Reshaping a nanobody against a VapC toxin

The target is a VapC family toxin from a type II toxin-antitoxin system in Cyanophyceae, or possibly one domain of it: MSHKKAYIDSGVLITAFQGIQSASIKAYQILNDENRQFASSRFVQLEVLPKATFNKQQEEIEFYETFFLAVNYWATDLEKIIQNAHEIAGTYGLAAMDALHVAAALQIRPLA

The starting binder is a nanobody: EVQLVESGGGLVQAGGSLRLSCVASGIEGELLYMAWYRQPPGNERDWVATILGRFTGYADSVKGRFTVSRDNAKNTLYLQMNSLEPEDTATYYCWDYQNKIWGQGTLVTVSS

Predicted structure:
């Protein structure tokens, strides 16, 4: 019972790929933690892959794709995520993508 | 100064095996985020395999035949290549995501 679900947002992935400063060390520590199982959503894919593709950063694309292959839990009920994000953003004053990530993370639950 | 040196390339008959090594020097810490790429003669550099800490990813063309691994005690990244095909002929390069550096390459030639 030592595994924690962690929703990994685009900021963690981007910082890890940058690979240059003390900030990337923290991102690597999160990604390398053997006690975590990773969760993600298509919203994270949308944030990181199209920009890397447009900028022709093939190594960056493969970094993100390798992470996505390792994701254990996908938040897949997109209609419910969007619905909940409206409520979350309205309640806490979050920007749209932040609210989507929070709603996606809340959809992810540990299974006993 | 970080440097990557590949070795283990050579001539092998189709169906054969080779093990490539990539030795890193000037690194403080572990080789956590690394990849193998290859450049066939007259062609662009293609992704082969990525290791991200405890996770691995492979291109479809090599999945099941190639295995990427790491020996942190020796600061060495490996690529075990089995069931080699003439289409695997290329110069193989290692890539360090953290330092954004390429090795010099090692030539693999697979004869029919």
């Amino acid at each position: 019972m030592s595994h924690k679900k962690a929703y990994i947002d685009s900021g963690v992935l981007i910082t890890a790929f940058q690979g240059i400063q003390s900030a990337s060390i923290k991102a690597y520590q999160i990604l390398n933690d053997e006690n975590r199982q990773f969760a993600s959503s298509r919203f994270v894919q949308l944030e990181v892959l199209p920009k890397a593709t447009f900028n022709k950063q093939q190594e960056e694309i493969e970094f993100y794709e390798t992470f996505f292959l390792a994701v254990n839990y996908w938040a897949t009920d997109l209609e419910k995520i969007i619905q909940n994000a409206h409520e979350i953003a309205g309640t806490y004053g979050l920007a749209a993508m932040d609210a989507l990530h929070v709603a996606a993370a809340l959809q992810i639950r540990p299974l006993a | 100064e970080v440097q990557l040196v590949e070795s283990g390339g050579g001539l092998v008959q189709a169906g054969g095996s080779l093990r490539l090594s990539c030795v890193a020097s000037g690194i403080e810490g572990e080789l956590l985020y690394m990849a193998w790429y290859r450049q066939p003669p007259g062609n662009e550099r293609d992704w082969v395999a990525t290791i991200l800490g405890r996770f691995t990813g492979y291109a479809d063309s090599v999945k099941g035949r190639f295995t990427v691994s790491r020996d942190n005690a020796k600061n060495t990244l490996y690529l075990q290549m089995n069931s080699l095909e003439p289409e695997d002929t290329a110069t193989y390069y290692c890539w360090d995501y953290q330092n954004k550096i390429w090795g010099q390459g090692t030539l693999v030639t697979v004869s029919s």

The site is mostly helical. The target offers an aromatic patch (Phe17, Tyr28, Phe63), acidic residues beside it (Glu59, Glu62), and a stretch of backbone around Asp33 and Arg36. The binder's Tyr33 and Tyr97 rest on the aromatics, framework residues cover the acids, and its Arg54 hydrogen-bonds to that backbone. Numbering is sequential along each chain, with no antibody scheme applied.

Every structure and outcome here is a computed prediction, presumably a reasonable guess but never a measurement. Each variant is built on and compared with the best design so far, which we'll call the template.

Does predicted binding rise after swapping the binder's Tyr33 to Phe and Arg54 to Lys? No, it falls. In the template, Tyr33 in CDR1 lies against the target's Tyr28 and Phe63 and hydrogen-bonds to the Tyr28 backbone. Arg54 in CDR2 bonds to the backbone of the target's Asp33 and Arg36. Both swaps reduce hydrogen-bonding capacity, but the variant cannot be placed reliably, and neither can be blamed individually.

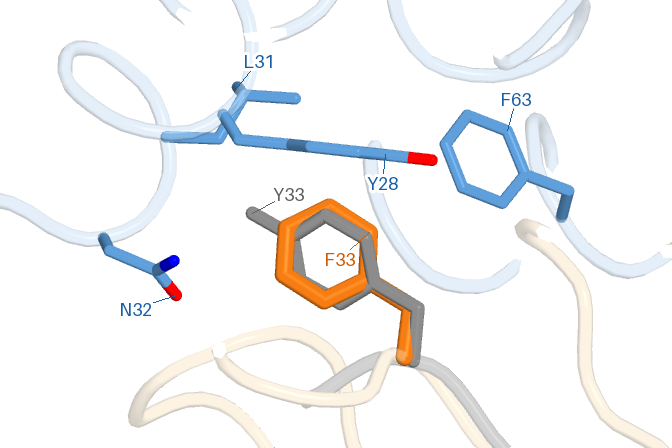
Binder Tyr33 to Phe near Tyr28, Leu31, Asn32 and Phe63, with the old side chain gray, the new one orange and target residues blue. In every panel, a dashed line is a polar contact in that particular model; the text counts only contacts that most of the models share.

Would a variant with Gly53 to Ala be expected to outcompete the template? Yes, plausibly it would. This CDR2 glycine only grazes the target's Asn32, whereas alanine nestles against Tyr28, Leu31 and Asn32. The binder's Arg54 also gains hydrogen bonds to the target's Leu31 and Asn32, though its Gln98 leaves Tyr28. The methyl probably fills a small gap and steadies the loop. Ala53 joins the template.

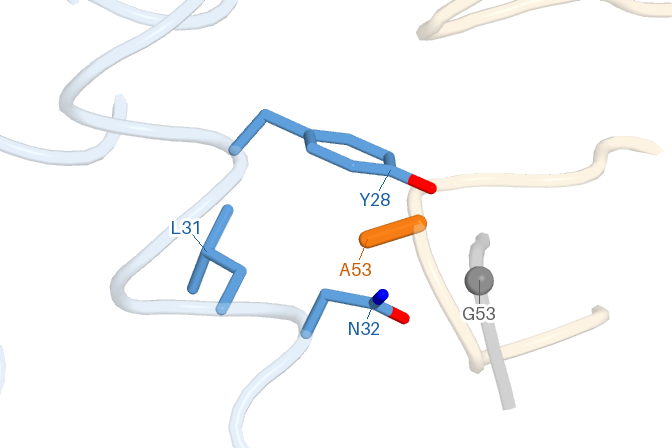
Gly53 to Ala, with the target's Tyr28, Leu31 and Asn32.

For predicted binding, is the binder's Leu32 to Tyr an upgrade or a downgrade? A downgrade. The CDR1 leucine leans on the target's Tyr28, and with tyrosine there is no dependable binding arrangement to inspect. A broad, rigid ring may fit less easily here than an aliphatic chain.

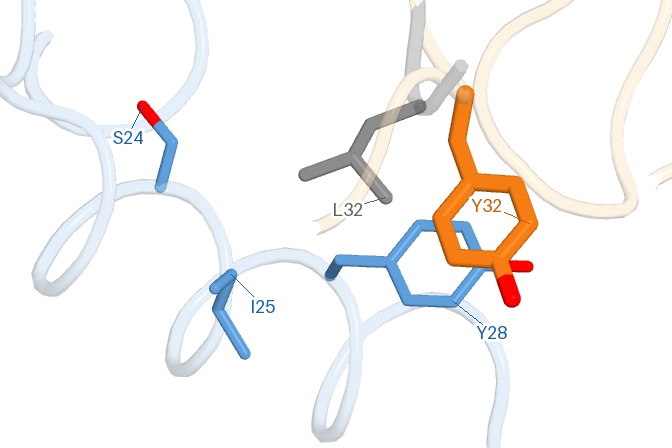
Leu32 to Tyr, with the variant overlaid on the earlier pose near the target's Ser24, Ile25 and Tyr28.

If we swap Gln98 to Glu, is the modelled binder stronger or weaker? Much weaker. The CDR3 glutamine sits against the target's Ser24, and the variant has no trustworthy placement. The swap keeps the shape but replaces a neutral amide with a negative charge, which these particular surroundings may accommodate poorly.

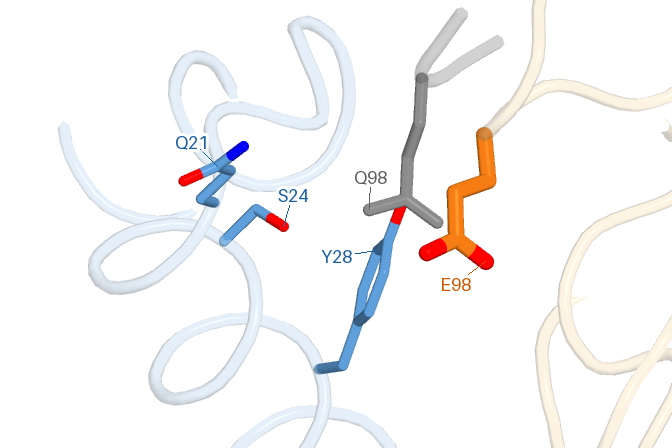
Gln98 to Glu, with the target's Gln21, Ser24 and Tyr28.

Does computed binding rise after Leu52 to Thr? Yes, by a lot. The CDR2 leucine presses on the target's Phe63, while the smaller threonine just brushes Thr66, and the whole binder settles into a new position. Its Leu32 now meets the target's Asn32, its Arg54 reaches Phe38, and its Arg45 backbone bonds to Gln58. In exchange, its Tyr33 and Tyr37 give up hydrogen bonds to the target's Tyr28 and Glu62, respectively.

Threonine's own contact hardly explains the gain. Perhaps leucine's bulk holds the binder away from a better overall fit. Thr52 is carried forward.

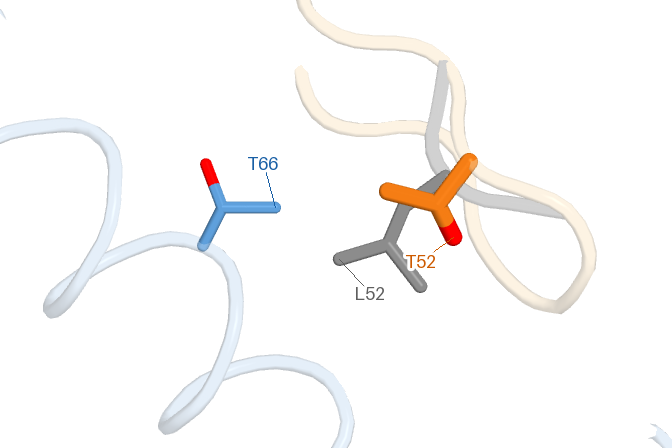
Leu52 to Thr beside the target's Thr66, with the old binder overlaid on the new pose.

Would Gln98 to Glu be predicted to outcompete this new template? Plausibly not; they look evenly matched. Residue 98 now lies against the target's Tyr28 and hydrogen-bonds to Asn32, and glutamate does both jobs, as an asparagine amide can donate to either side chain. A swap that was costly before is now harmless, presumably because its neighbors have changed. The template keeps Gln98.

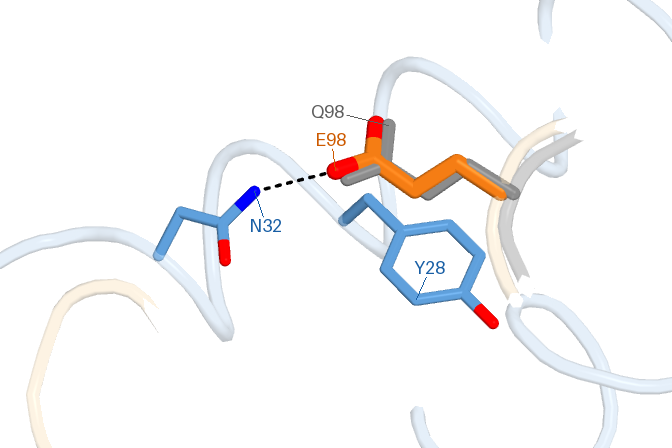
Gln98 to Glu, with the target's Tyr28 and Asn32.

Is Phe55 to Leu together with Gln98 to Glu a predicted upgrade or downgrade? An upgrade. In CDR2, leucine keeps phenylalanine's hydrophobic contacts with the target's Leu69 and Ala70 but lets go of Thr66. Glu98 preserves the glutamine's contacts. The binder's Arg54 gains a bond to the target's Leu31 backbone, its Tyr97 backbone bonds to Tyr28, and its Lys100 switches from the Phe17 backbone to that of Ala16.

Since Glu98 alone made little difference, Leu55 is the likelier contributor, although the two could be cooperating. Both enter the template.

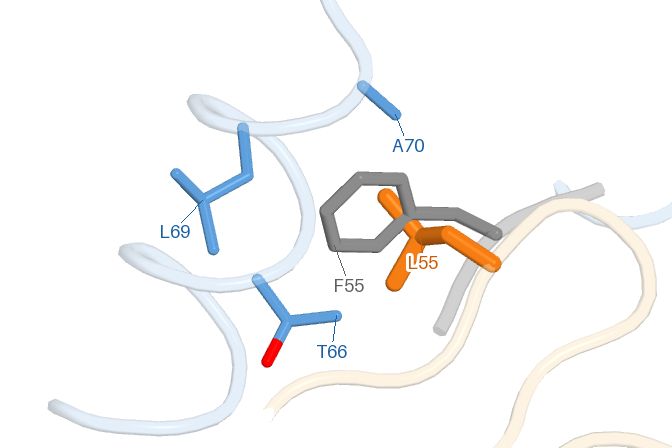
Phe55 to Leu, with the target's Thr66, Leu69 and Ala70.

With Thr52 to Ser, should we expect a stronger or weaker binder? Much weaker. Threonine's light touch on the target's Thr66 gives way to no consistent contact. The binder's Arg54 also loses its bond to the target's Leu31, and its Tyr97 leaves Glu59. Taken with the leucine result, this suggests a narrow size window, in which threonine's branched shape supports the loop without crowding the interface.

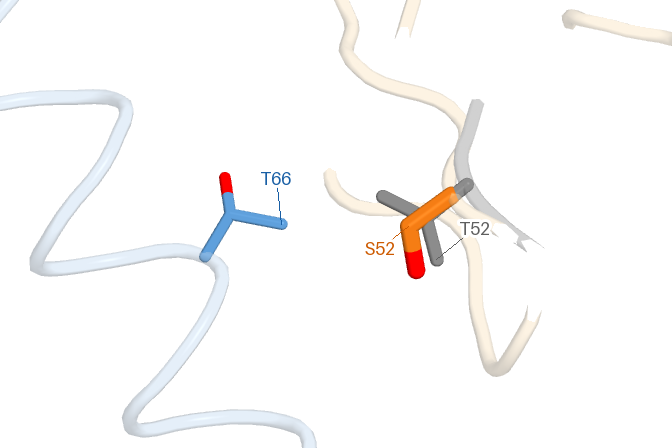
Thr52 to Ser, with the target's Thr66.

Does predicted binding rise after Arg54 to Lys alone? No, it stays flat. Arginine bonds to the backbone of the target's Leu31, Asp33 and Arg36. Lysine keeps only the Arg36 bond, but still lies against Phe38. A long, positively charged side chain may be enough in this pose, so lost hydrogen bonds need not mean a worse design. Arg54 stays.

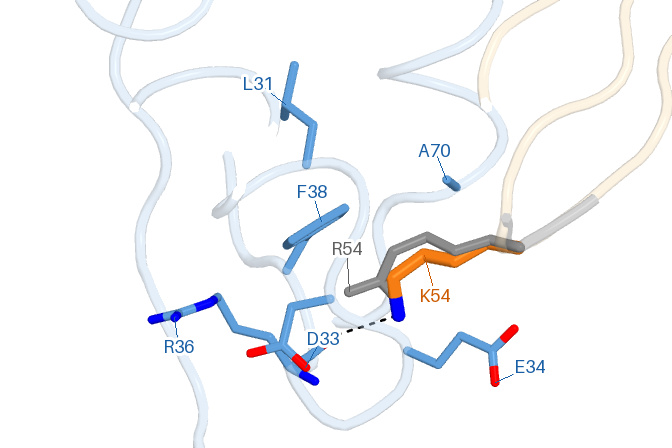
Arg54 to Lys, with the target's Leu31, Asp33, Glu34, Arg36, Phe38 and Ala70.

Would a variant with Tyr33 to Phe and Thr52 to Ser outcompete the template in the predictions? No, plausibly it would lose badly. Phenylalanine retains the tyrosine's contacts with the target's Tyr28, Phe63 and Thr66, while serine again drops the contact that threonine makes with Thr66. Ser52 alone already causes a large loss, so this says little about the tyrosine's hydroxyl.

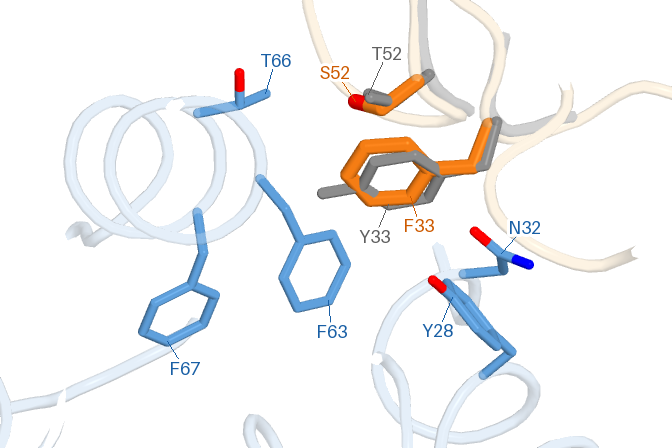
Tyr33 to Phe and Thr52 to Ser, with the target's Tyr28, Asn32, Phe63, Thr66 and Phe67.

For modelled binding, is Lys100 to Leu an upgrade or a downgrade? A large downgrade. This CDR3 lysine hydrogen-bonds to the target's Ala16 backbone and to Ser24. Leucine's side chain can do neither and only skims Phe17. Closer contact between the binder's Trp95 and the target's Glu59 does not compensate. The spot appears to need a polar tip on a long reach.

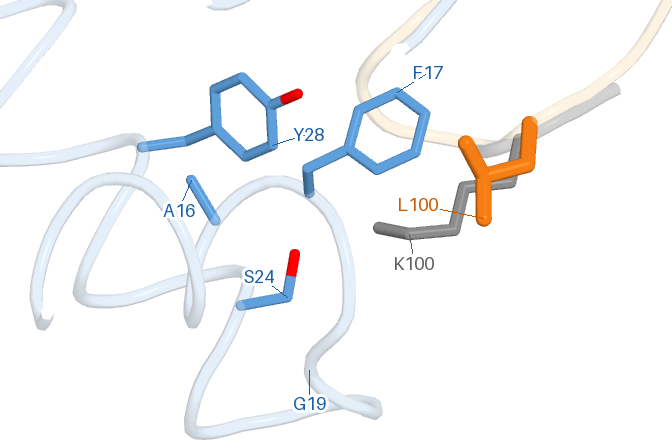
Lys100 to Leu, with the target's Ala16, Phe17, Gly19, Ser24 and Tyr28.

If Tyr33 goes to Gly, is the computed binder stronger or weaker? Far weaker. The ring spans the target's Tyr28, Phe63 and Thr66, and glycine makes no lasting contact. The binder moves, and its Tyr37, Ala53 and Arg54 lose touch with the target's Gln58, Glu34 and Leu31, respectively. The ring probably both buries hydrophobic surface and holds the binder in register.

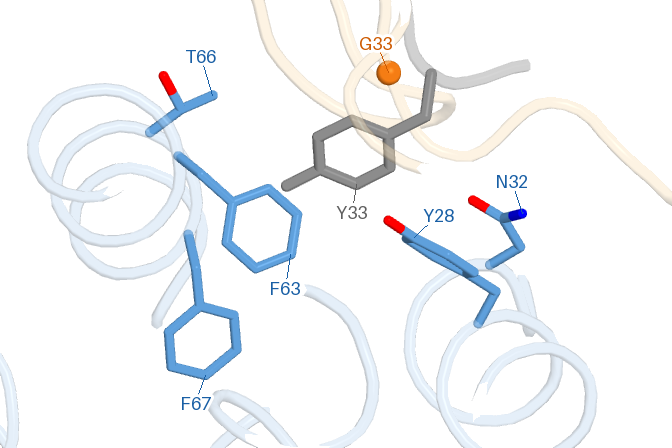
Tyr33 to Gly, with the target's Tyr28, Asn32, Phe63, Thr66 and Phe67.

Does predicted binding rise after the binder's Leu32 to Met? No, it is about level. Both side chains rest against the target's Asn32. Methionine is flexible and close to leucine in size, which may be why it is tolerated where tyrosine, in the earlier pose, was not. The template keeps Leu32.

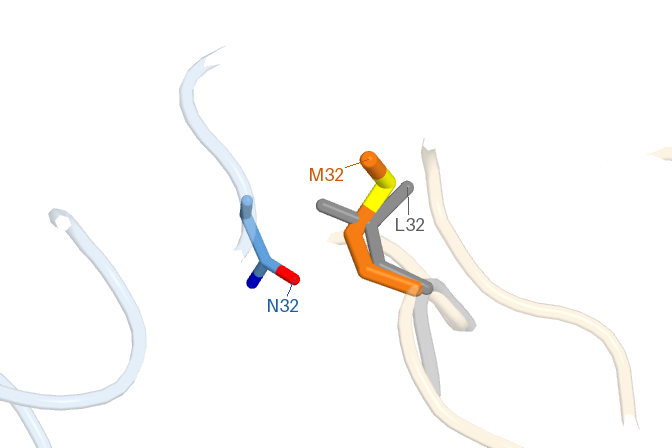
Binder Leu32 to Met, with the target's Asn32.

Would Thr50 to Arg plus Glu98 to Tyr be expected to outcompete the template? No, plausibly it would trail far behind. Thr50 in CDR2 makes glancing contact with the target's Thr66, and Glu98 sits against Tyr28 while bonding to Asn32. Both replacements are much larger, so crowding is possible, but the variant's position is too uncertain to confirm that or to separate the swaps.

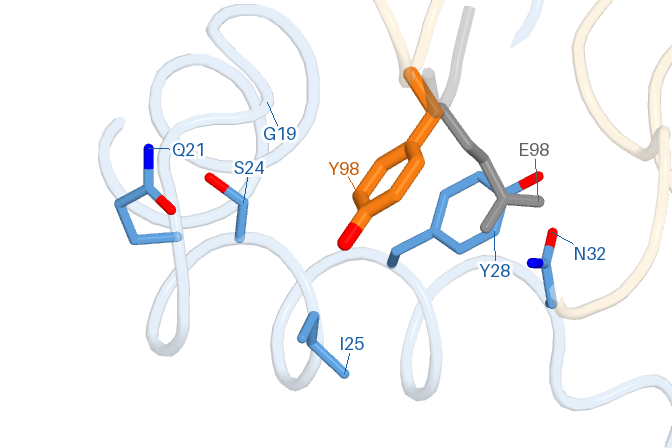
Glu98 to Tyr, with the target's Gly19, Gln21, Ser24, Ile25, Tyr28 and Asn32.

Is Leu55 to Phe with Trp95 to Gly a predicted upgrade or downgrade? A steep downgrade. Phenylalanine adds the target's Thr66 back to leucine's contacts with Leu69 and Ala70, while glycine loses the CDR3 tryptophan's faint contact with Glu59. The binder's Tyr37 slides from the target's Gln58 and Glu59 to Glu62, and its Arg54 loses the Leu31 bond. The tryptophan may brace the binder's own surface, but with Leu55 also undone, the blame cannot be divided.

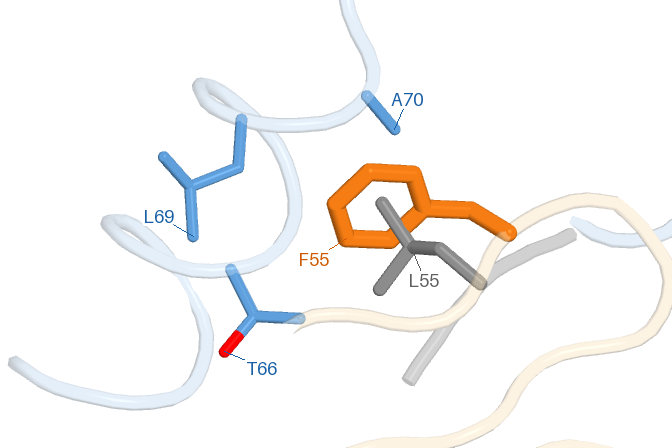
Leu55 to Phe, with the target's Thr66, Leu69 and Ala70.

With Tyr97 to Ser, is the modelled binder stronger or weaker? Weaker. This CDR3 ring lies across the target's Phe17, Glu59 and Phe63. Serine abandons that surface, though it keeps the backbone bond to the target's Tyr28 and adds a side-chain bond to it. The binder's Trp47 and Thr50 also gain bonds to the target's Glu62. These polar gains apparently cannot replace a well-buried ring.

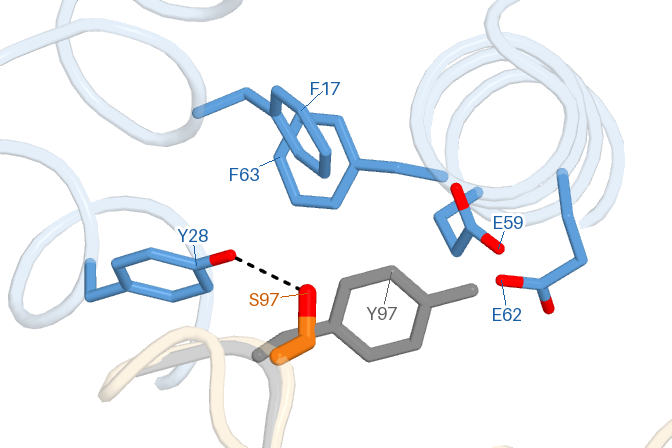
Tyr97 to Ser, with the target's Phe17, Tyr28, Glu59, Glu62 and Phe63.

The best design overall carries Leu52 to Thr, Gly53 to Ala, Phe55 to Leu and Gln98 to Glu. It is predicted to bind far better than the starting nanobody, with a confidently modelled interface.

Its sequence is: EVQLVESGGGLVQAGGSLRLSCVASGIEGELLYMAWYRQPPGNERDWVATITARLTGYADSVKGRFTVSRDNAKNTLYLQMNSLEPEDTATYYCWDYENKIWGQGTLVTVSS

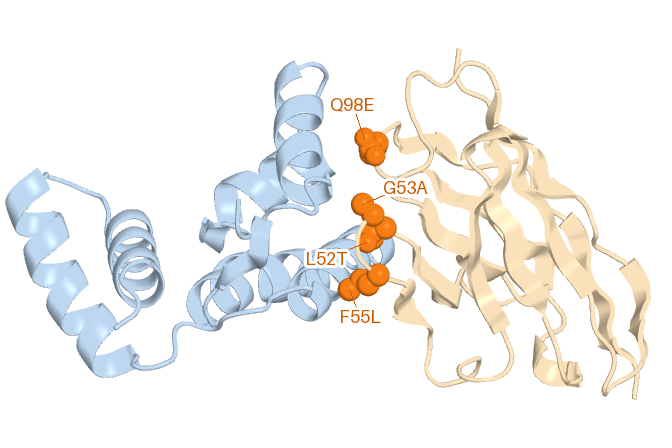
The final complex, with the target pale blue, the binder pale orange and the side chains that differ from the start as orange spheres.

So what does this target want? The predictions favor aromatic rings at binder positions 33 and 97, covering the target's Phe17, Tyr28 and Phe63, and a lysine at 100 reaching its Ala16 backbone and Ser24. In CDR2 they favor a close fit: threonine at 52, alanine at 53, arginine or lysine at 54, and probably leucine at 55 against the target's Leu69 and Ala70.

In the final pose, binder position 98 accepts glutamine or glutamate, and 32 accepts leucine or methionine. The framework's Tyr37, Trp47 and Trp102, never swapped here, cover the target's Gln58, Glu59 and Glu62.

The predictions argue against stripping either tyrosine ring, replacing Lys100 with leucine, or moving from threonine to serine or leucine at 52. They also give reason for caution about adding bulk at 32, 50 or 98 and about removing Trp95, though that evidence comes from paired swaps or uncertain structures. Whenever the binder changes position, earlier verdicts deserve another look.